# Mutations in a minibinder against a DUF192 protein

The target is a DUF192 domain-containing protein from Flavobacteriaceae.

Target sequence: MKFAYICLLSLVLIACKDEPKPSISVEEPQFKKEAEAYLVKATGDTLTSLDLEIADDEYQRQTGLMYRNSMQDNQGMLFVFPDEQLRSFYMKNTRIPLDLLFLDENYKIVDFQEDVKPMSEASLPSKVPAKFVLELNAKQSEALQLEIGDYLLLKD

Starting binder: MEKKYTYKEAREIVKNFFEEYAGSGYRSEKLEKILENEEPESKEDEKLIRKLLKKVLEFLEKQ

This is the structural model for those sequences.
């Protein structure tokens, strides 16, 4: 195992060749609960509670939910950026179909990309600047009837 | 002995890792531009790439 990792790393790094790349078995990253939150209607009515994993550094934001085989409907990943900007995401190496919720600096939903296909490298842009992005299992936004103006309320 | 990486090596490791393994993640035009260059344009860019390298290597060691 150790030599296989080293050889794969060396092959990828040193040999930028036209040879087929060896596949490695990536151990599935485990969901890490780092926060709790509510999804709340613009009217103030609480819809549900979520356990959140946080992506707040460059590595975490680049890797997202990669190689995860499942996530529970009460779980999500919250991407945290230092500022409000147009965001672009993709589903590269992502096996779970997702809904992407783009949130402004006040945690209000300003845009959606719903039911996005696993493994797609197609660009998934926000049409509105976002400071946060919430990833949920696909179709959760439909099931909860989420709308623009609904918001995420972090606990504690 | 812990291996030291030149910037070119670190950049290549990070670039290849994200090209192969990046997930449901943010597409950063800034990071893509940094990774296109064989040399860093600033100390801040080099610092970012070396931080990413540590995370990439930690992930790979766990596999």
């Amino acid at each position: 195992m150790k030599f296989a990792y080293i050889c794969l790393l060396s092959l990828v790094l040193i040999a930028c060749k036209d040879e087929p790349k060896p596949s490695i078995s990536v151990e599935e990253p485990q969901f890490k609960k780092e926060a709790e939150a509510y999804l709340v209607k613009a009217t103030g009515d609480t819809l549900t509670s979520l356990d959140l994993e946080i992506a707040d550094d460059e590595y975490q934001r680049q890797t997202g939910l990669m190689y995860r085989n499942s996530m529970q409907d009460n779980q999500g990943m919250l991407f945290v950026f230092p500022d409000e900007q147009l965001r672009s995401f993709y589903m590269k190496n992502t096996r779970i179909p997702l809904d992407l919720l783009f949130l402004d600096e006040n945690y209000k939903i300003v845009d959606f990309q719903e039911d996005v296909k696993p493994m797609s490298e197609a660009s998934l842009p926000s049409k509105v600047p976002a400071k946060f992005v919430l990833e949920l299992n696909a179709k959760q936004s439909e099931a909860l009837q989420l709308e623009i103006g609904d918001y995420l309320l972090l606990k504690d | 002995m812990e291996k030291k990486y030149t910037y070119k090596e670190a950049r290549e490791i990070v670039k290849n890792f994200f090209e192969e393994y990046a997930g449901s993640g943010y597409r950063s035009e800034k990071l893509e531009k940094i990774l296109e260059n064989e040399e860093p344009e600033s100390k801040e860019d080099e610092k970012l790439i070396r931080k990413l390298l540590k995370k990439v290597l930690e992930f790979l060691e766990k596999q």

All structures and effects described here are predictions from a structural model and have not been verified by experiment.

## 1. G23I

Binder G23, in a loop, makes a backbone hydrogen bond with target Q62. G23I is predicted to impair binding, so the starting binder remains the baseline, the best design so far. The mutant cannot be placed reliably on the target, perhaps because a branched side chain restricts the loop.

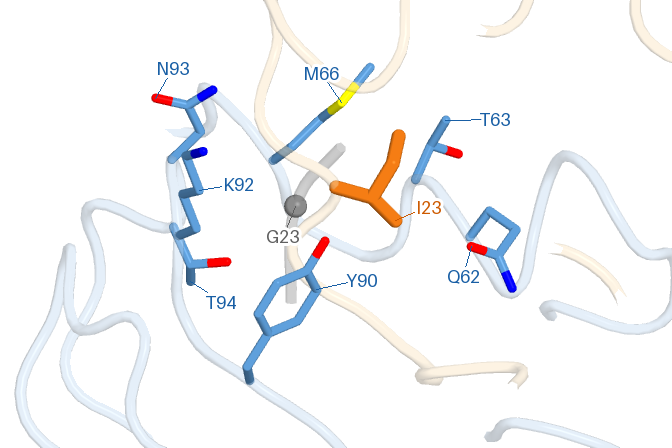
G23I near target Q62, M66 and K92, with the old residue in gray, the new one in orange and target residues in blue. These views use one predicted model apiece and draw its polar contacts as dashes; some don't hold up in repeat predictions, and the text doesn't count them.

## 2. N16K/R27M

Binder N16 has no steady partner, while R27 pairs with the backbone of target S88 and lies against S88, F89 and Y90. The model judges N16K/R27M detrimental. M27 keeps these contacts and adds target S123, and K16 stays free, so the contacts do not explain the loss.

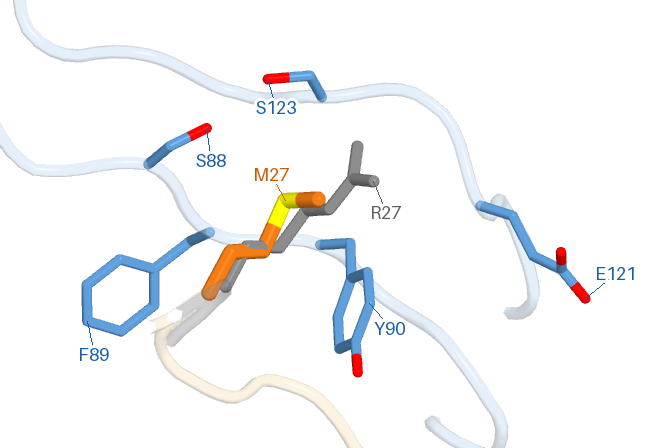
R27M beside target S88, F89, Y90 and S123.

## 3. G23A/K55E

Binder G23 bonds to the backbone of target Q62, and K55, in helix 3, rests on target Y59. Relative to the baseline, predicted binding deteriorates. A23 touches target M66 and switches its backbone bond to K92. E55 sits near the like-charged target D57, which gains a salt bridge with binder K51. Either repulsion or the altered loop could be responsible.

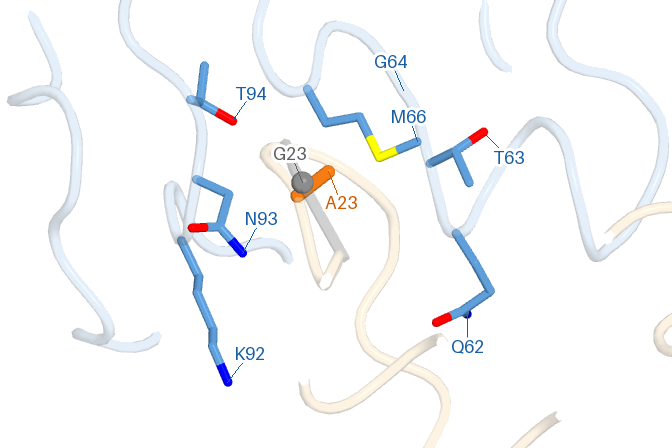
G23A among target Q62, M66 and K92.

## 4. S24G/K55R

Binder S24, in the loop, hydrogen-bonds to target L65, T94 and E135, and K55 rests on target Y59. Introduced together, the mutations bring a large predicted improvement and form the new baseline.

G24 makes backbone bonds with target L65 and K92, while R55 keeps Y59 and adds a salt bridge to target D57. Glycine may let the loop adopt a better shape, and arginine suits an acid next to an aromatic ring, but their contributions cannot be separated.

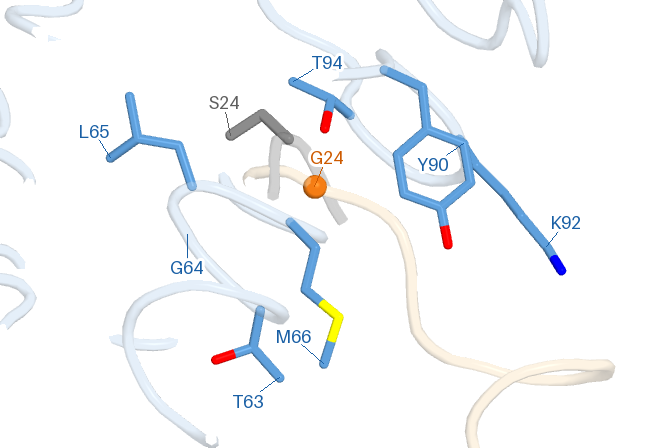
S24G beside target L65, K92 and T94.

## 5. Y26E/R27K

Binder Y26 lies against target R61, F81 and F89, and R27 against Y90; their backbones bond to target R61 and S88, respectively. The computed outcome is no real change, and the baseline stands. Both backbone bonds survive, and K27 extends along target S88, F89, Y90 and S123. E26 gains a salt bridge to target R87, possibly offset by its proximity to target E58.

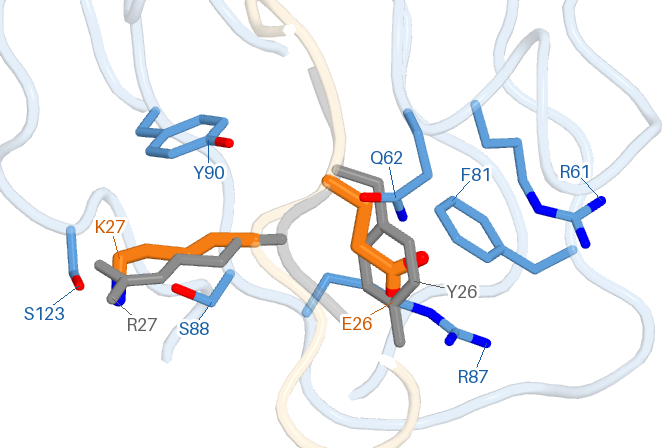
Y26E/R27K with target R61, F81, R87, S88 and Y90.

## 6. S28A

Binder S28, in the loop before helix 2, only grazes target E58 and Q62. S28A is predicted to impair binding severely. A28 grazes the same residues, so its own contacts offer no explanation, although those of helix 1 shift. The serine hydroxyl may stabilize the binder itself, perhaps by capping helix 2.

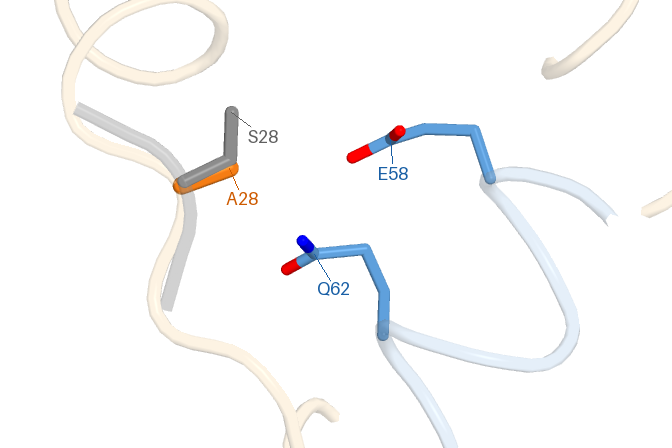
S28A near target E58 and Q62.

## 7. F59H

Binder F59, in helix 3, lies against target V26 and Y67. The model's verdict on F59H is unfavorable. H59 trades that packing for a hydrogen bond to target Y59, suggesting that this patch prefers a nonpolar ring to a smaller, polar one.

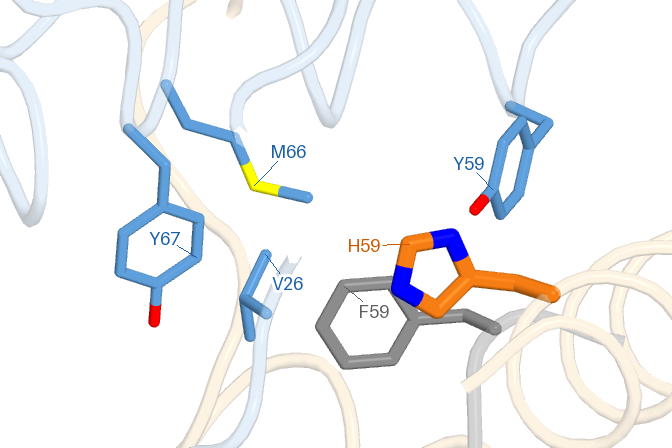
F59H among target V26, Y59, M66 and Y67.

## 8. Y21R/Y26E

Binder Y21, at the end of helix 1, touches target I24 and bonds through its backbone to Y67 and N93. Binder Y26 contacts target R61, F81 and F89. Compared with the baseline, modelled binding weakens. R21 retains only the N93 bond, while E26 behaves as in mutant 5. That mutant was neutral, which points to Y21R without isolating it.

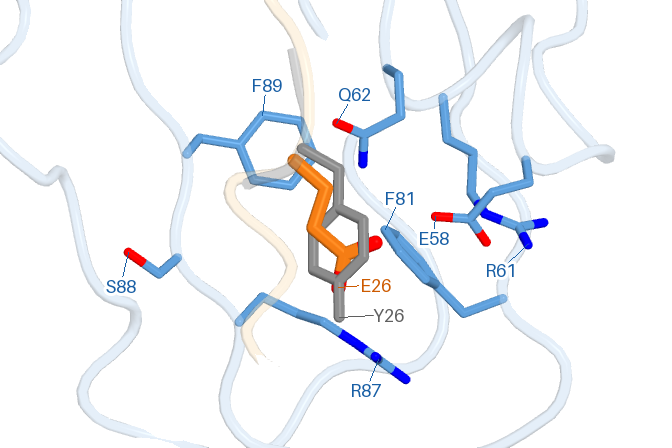
Y26E near target E58, F81, R87 and F89.

## 9. A22G

Binder A22 begins the loop and bonds through its backbone to target N93. In this binder, A22G is a predicted improvement, and it joins the baseline. G22 keeps the bond, while the backbone of binder G23 gains target N93 and those of G24 and Y26 gain target Q62. The run of glycines at 22–25 probably bends more easily to meet these polar groups.

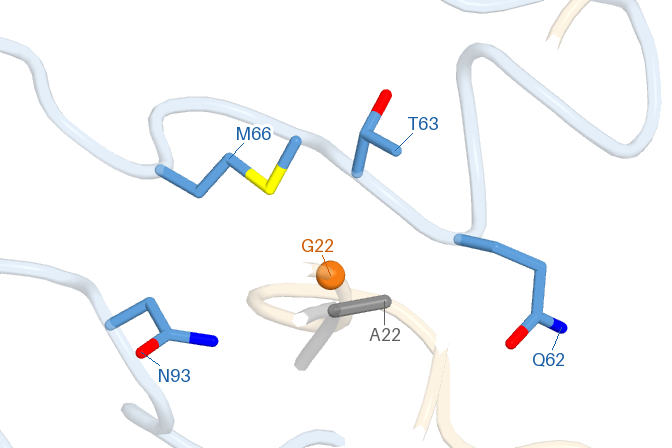
A22G beside target Q62, M66 and N93.

## 10. G24S/S28A

Binder G24 now pairs with the backbone of target Q62, and S28 brushes target E58 and Q62. The predicted outcome is a large loss of binding. S24 recovers its original bonds to target L65, T94 and E135, but binder G23 loses target N93. S28A was very damaging alone, so the cost of restoring serine at 24 remains unclear.

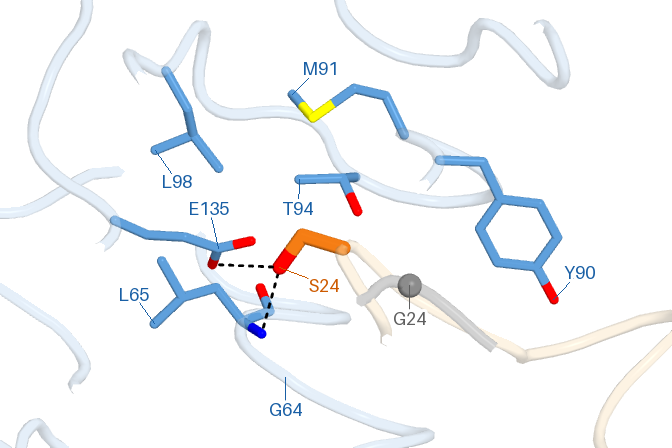
G24S with target L65, T94 and E135.

## 11. Q63D

The binder's last residue, Q63, rests on target V26 and hydrogen-bonds to the backbone of E27. Q63D is expected to impair binding. D63 loses both contacts and instead bonds through its backbone to target S25. Aspartate is shorter and lacks glutamine's hydrogen-bond donor, which may account for the loss.

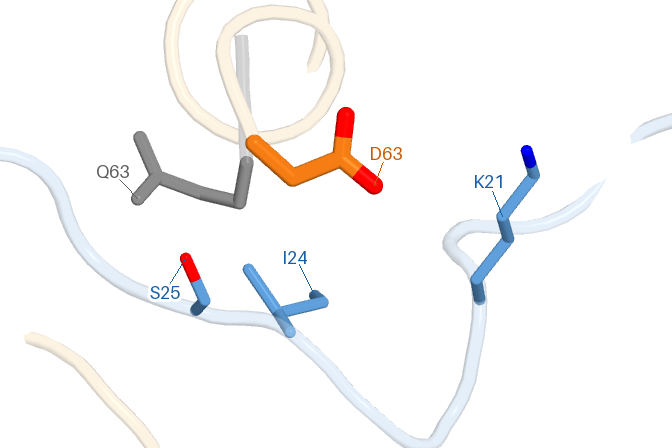
Q63D near target K21, I24 and S25, with the old binder superimposed on the new pose.

## 12. F18E/L52D

Binder F18, in helix 1, touches target Q62 and bonds through its backbone to K92. Binder L52, in helix 3, covers target E58 and Y59. The model finds the pair highly detrimental and gives no dependable bound arrangement. Replacing hydrophobic residues with acids could disrupt the binder's helical packing, and D52 may repel target E58.

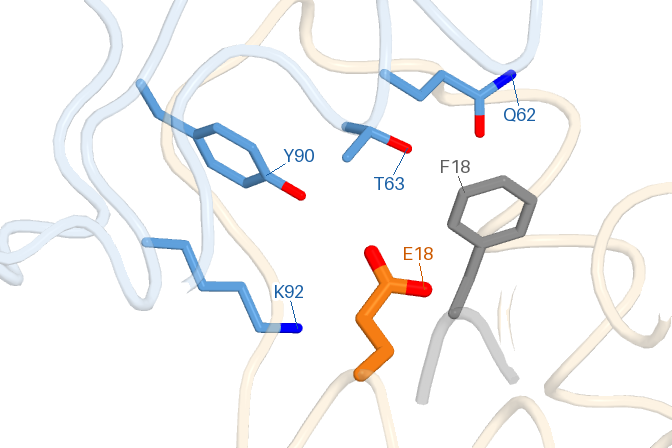
F18E near target Q62, T63, Y90 and K92.

## 13. G25L/R55H

Binder G25 pairs with the backbone of target Y90, and R55 engages target D57 and Y59. Against the baseline, predicted binding deteriorates sharply, and the binder's placement becomes uncertain. Leucine may crowd the loop, while the shorter, mostly neutral histidine is unlikely to sustain the salt bridge.

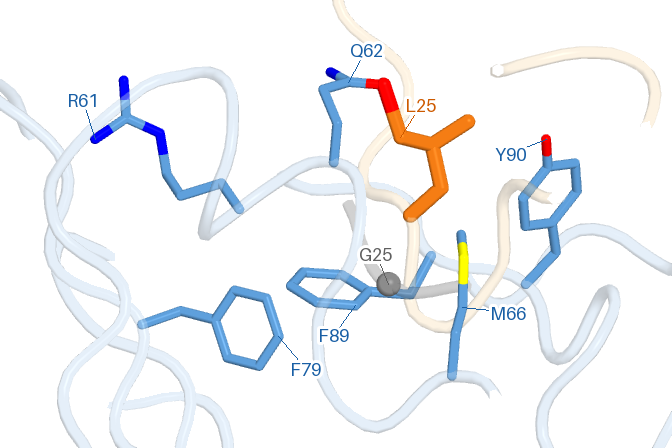
G25L among target R61, Q62, F79, F89 and Y90.

## 14. Y21I/E32K

Binder Y21 bonds through its backbone to target Y67 and N93, while E32, in helix 2, has no lasting target contact. Together, the mutations are a predicted improvement and are carried forward.

I21 keeps both bonds and packs against target L13, as binder N16 now does, and binder Y5 reaches target I6. Isoleucine plausibly suits this hydrophobic N-terminal helix of the target. K32 still has no partner, though its charge could contribute indirectly.

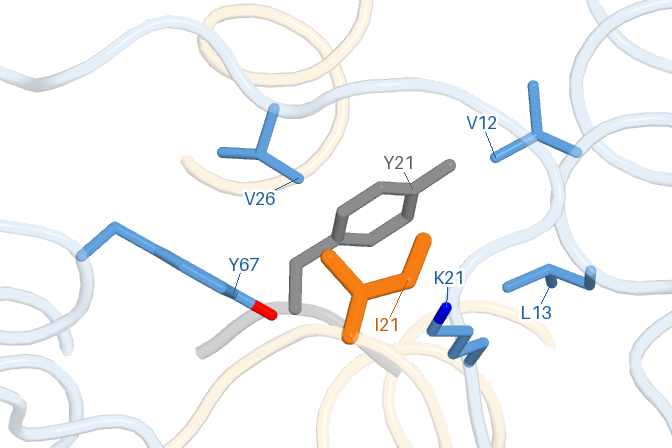
Y21I beside target L13, V26 and Y67.

## 15. N16V/F18Y

In helix 1, binder N16 touches target L13, and F18 contacts target Q62 and K92. The modelled outcome is essentially unchanged binding, so neither mutation is kept. V16 loses its contact, while Y18 reproduces those of phenylalanine, suggesting that an added hydroxyl is tolerated when the ring remains.

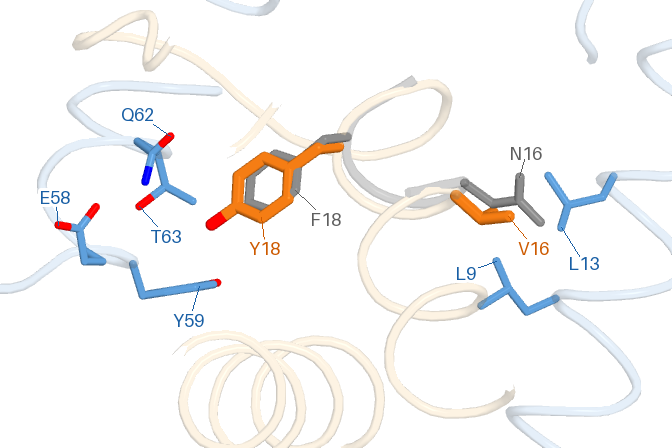
N16V/F18Y with target L13, Y59, Q62 and T63.

## 16. R27H/V56M

Binder R27 lies along target S88, F89 and Y90 and now bonds to the backbone of E121. Binder V56, in helix 3, touches target Y59. The pair is predicted to impair binding greatly. H27 keeps the packing but loses E121, M56 still meets Y59, and binder Y5 leaves target I6. Histidine's ring or methionine's length may fit poorly, but the contacts do not explain so large a loss.

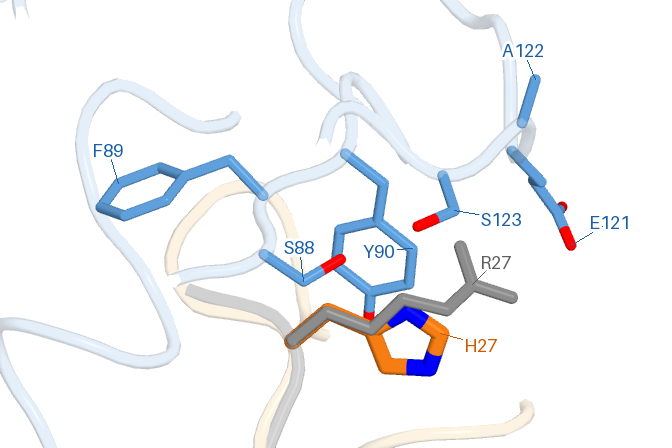
R27H beside target S88, F89, Y90 and E121.

## 17. R27L/E61K

Binder R27 contacts target S88, F89, Y90 and E121, and E61, in helix 3, hydrogen-bonds to target Y5. The model rates R27L/E61K inconsequential, and the baseline is retained. L27 keeps the packing and adds target S123, while the bonds to target E121 and Y5 disappear. Neither bond seems essential, so losing E121 is unlikely to explain mutant 16 by itself.

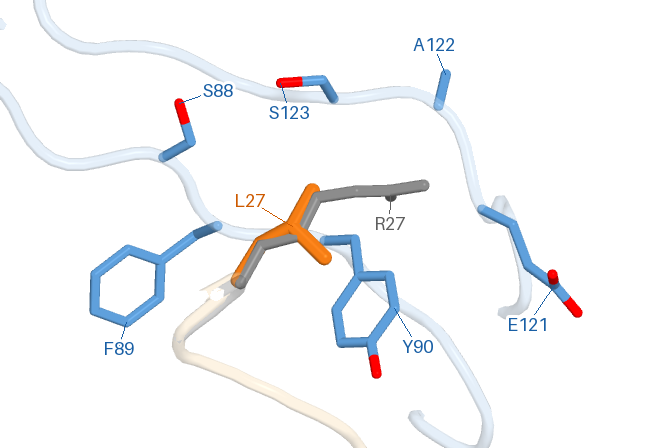
R27L beside target S88, F89, Y90 and S123.

## 18. G22Q/Q63K

Binder G22 bonds to target N93, and Q63 contacts target V26 and E27. Relative to the baseline, computed binding falls steeply, and no reliable complex emerges. Glutamine may hinder the loop, consistent with glycine outperforming alanine there, but lysine at 63 could share the responsibility.

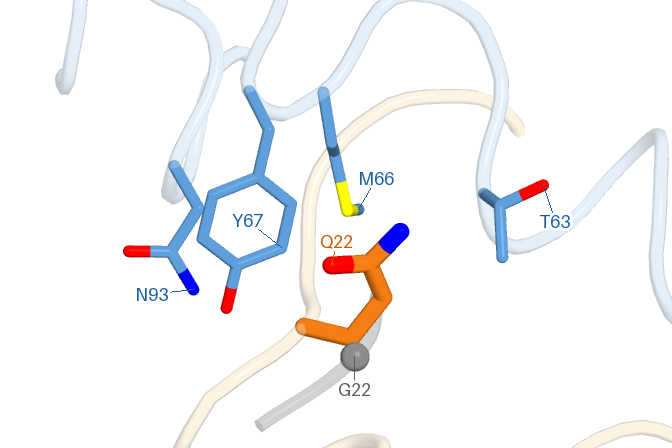
G22Q near target T63, M66, Y67 and N93.

## The resulting design

The best design carries Y21I/A22G/S24G/E32K/K55R. It has a confidently modelled interface and is predicted to bind far better than the starting binder.

Final sequence: MEKKYTYKEAREIVKNFFEEIGGGGYRSEKLKKILENEEPESKEDEKLIRKLLKRVLEFLEKQ

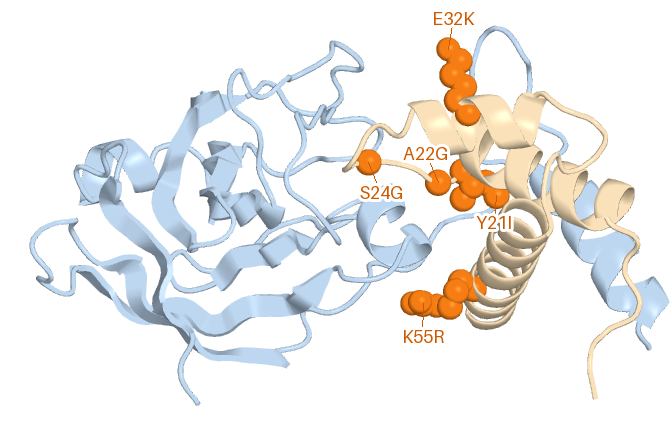
The final complex, with the target in pale blue, the binder in pale orange and side chains that differ from the start as orange spheres.

## What the target favors

The predictions favor glycines at binder positions 22–25, whose backbone bonds to target Q62, Y90 and N93. Only A22G shows a benefit in isolation, but every mutant adding a side chain to one of these glycines fares worse. Binder positions 26 and 27 continue the backbone pairing and pack against target F81, F89 and Y90. They tolerate Y26E/R27K and R27L/E61K, whereas mutants containing M27 or H27 lose ground. Serine is strongly preferred to alanine at binder position 28, despite its minimal contact.

In the binder's helices, the model favors an aromatic residue at 18 against target Q62, isoleucine at 21 against target L13, and phenylalanine at 59 against target V26 and M66. Binder L52, R55 and V56 surround target Y59, with the arginine also pairing with target D57, and glutamine at 63 reaches the backbone of target E27. The predictions argue against acids at binder positions 18, 52, 55 and 63, arginine at 21 and histidine at 59, although of these only Q63D and F59H were tested alone.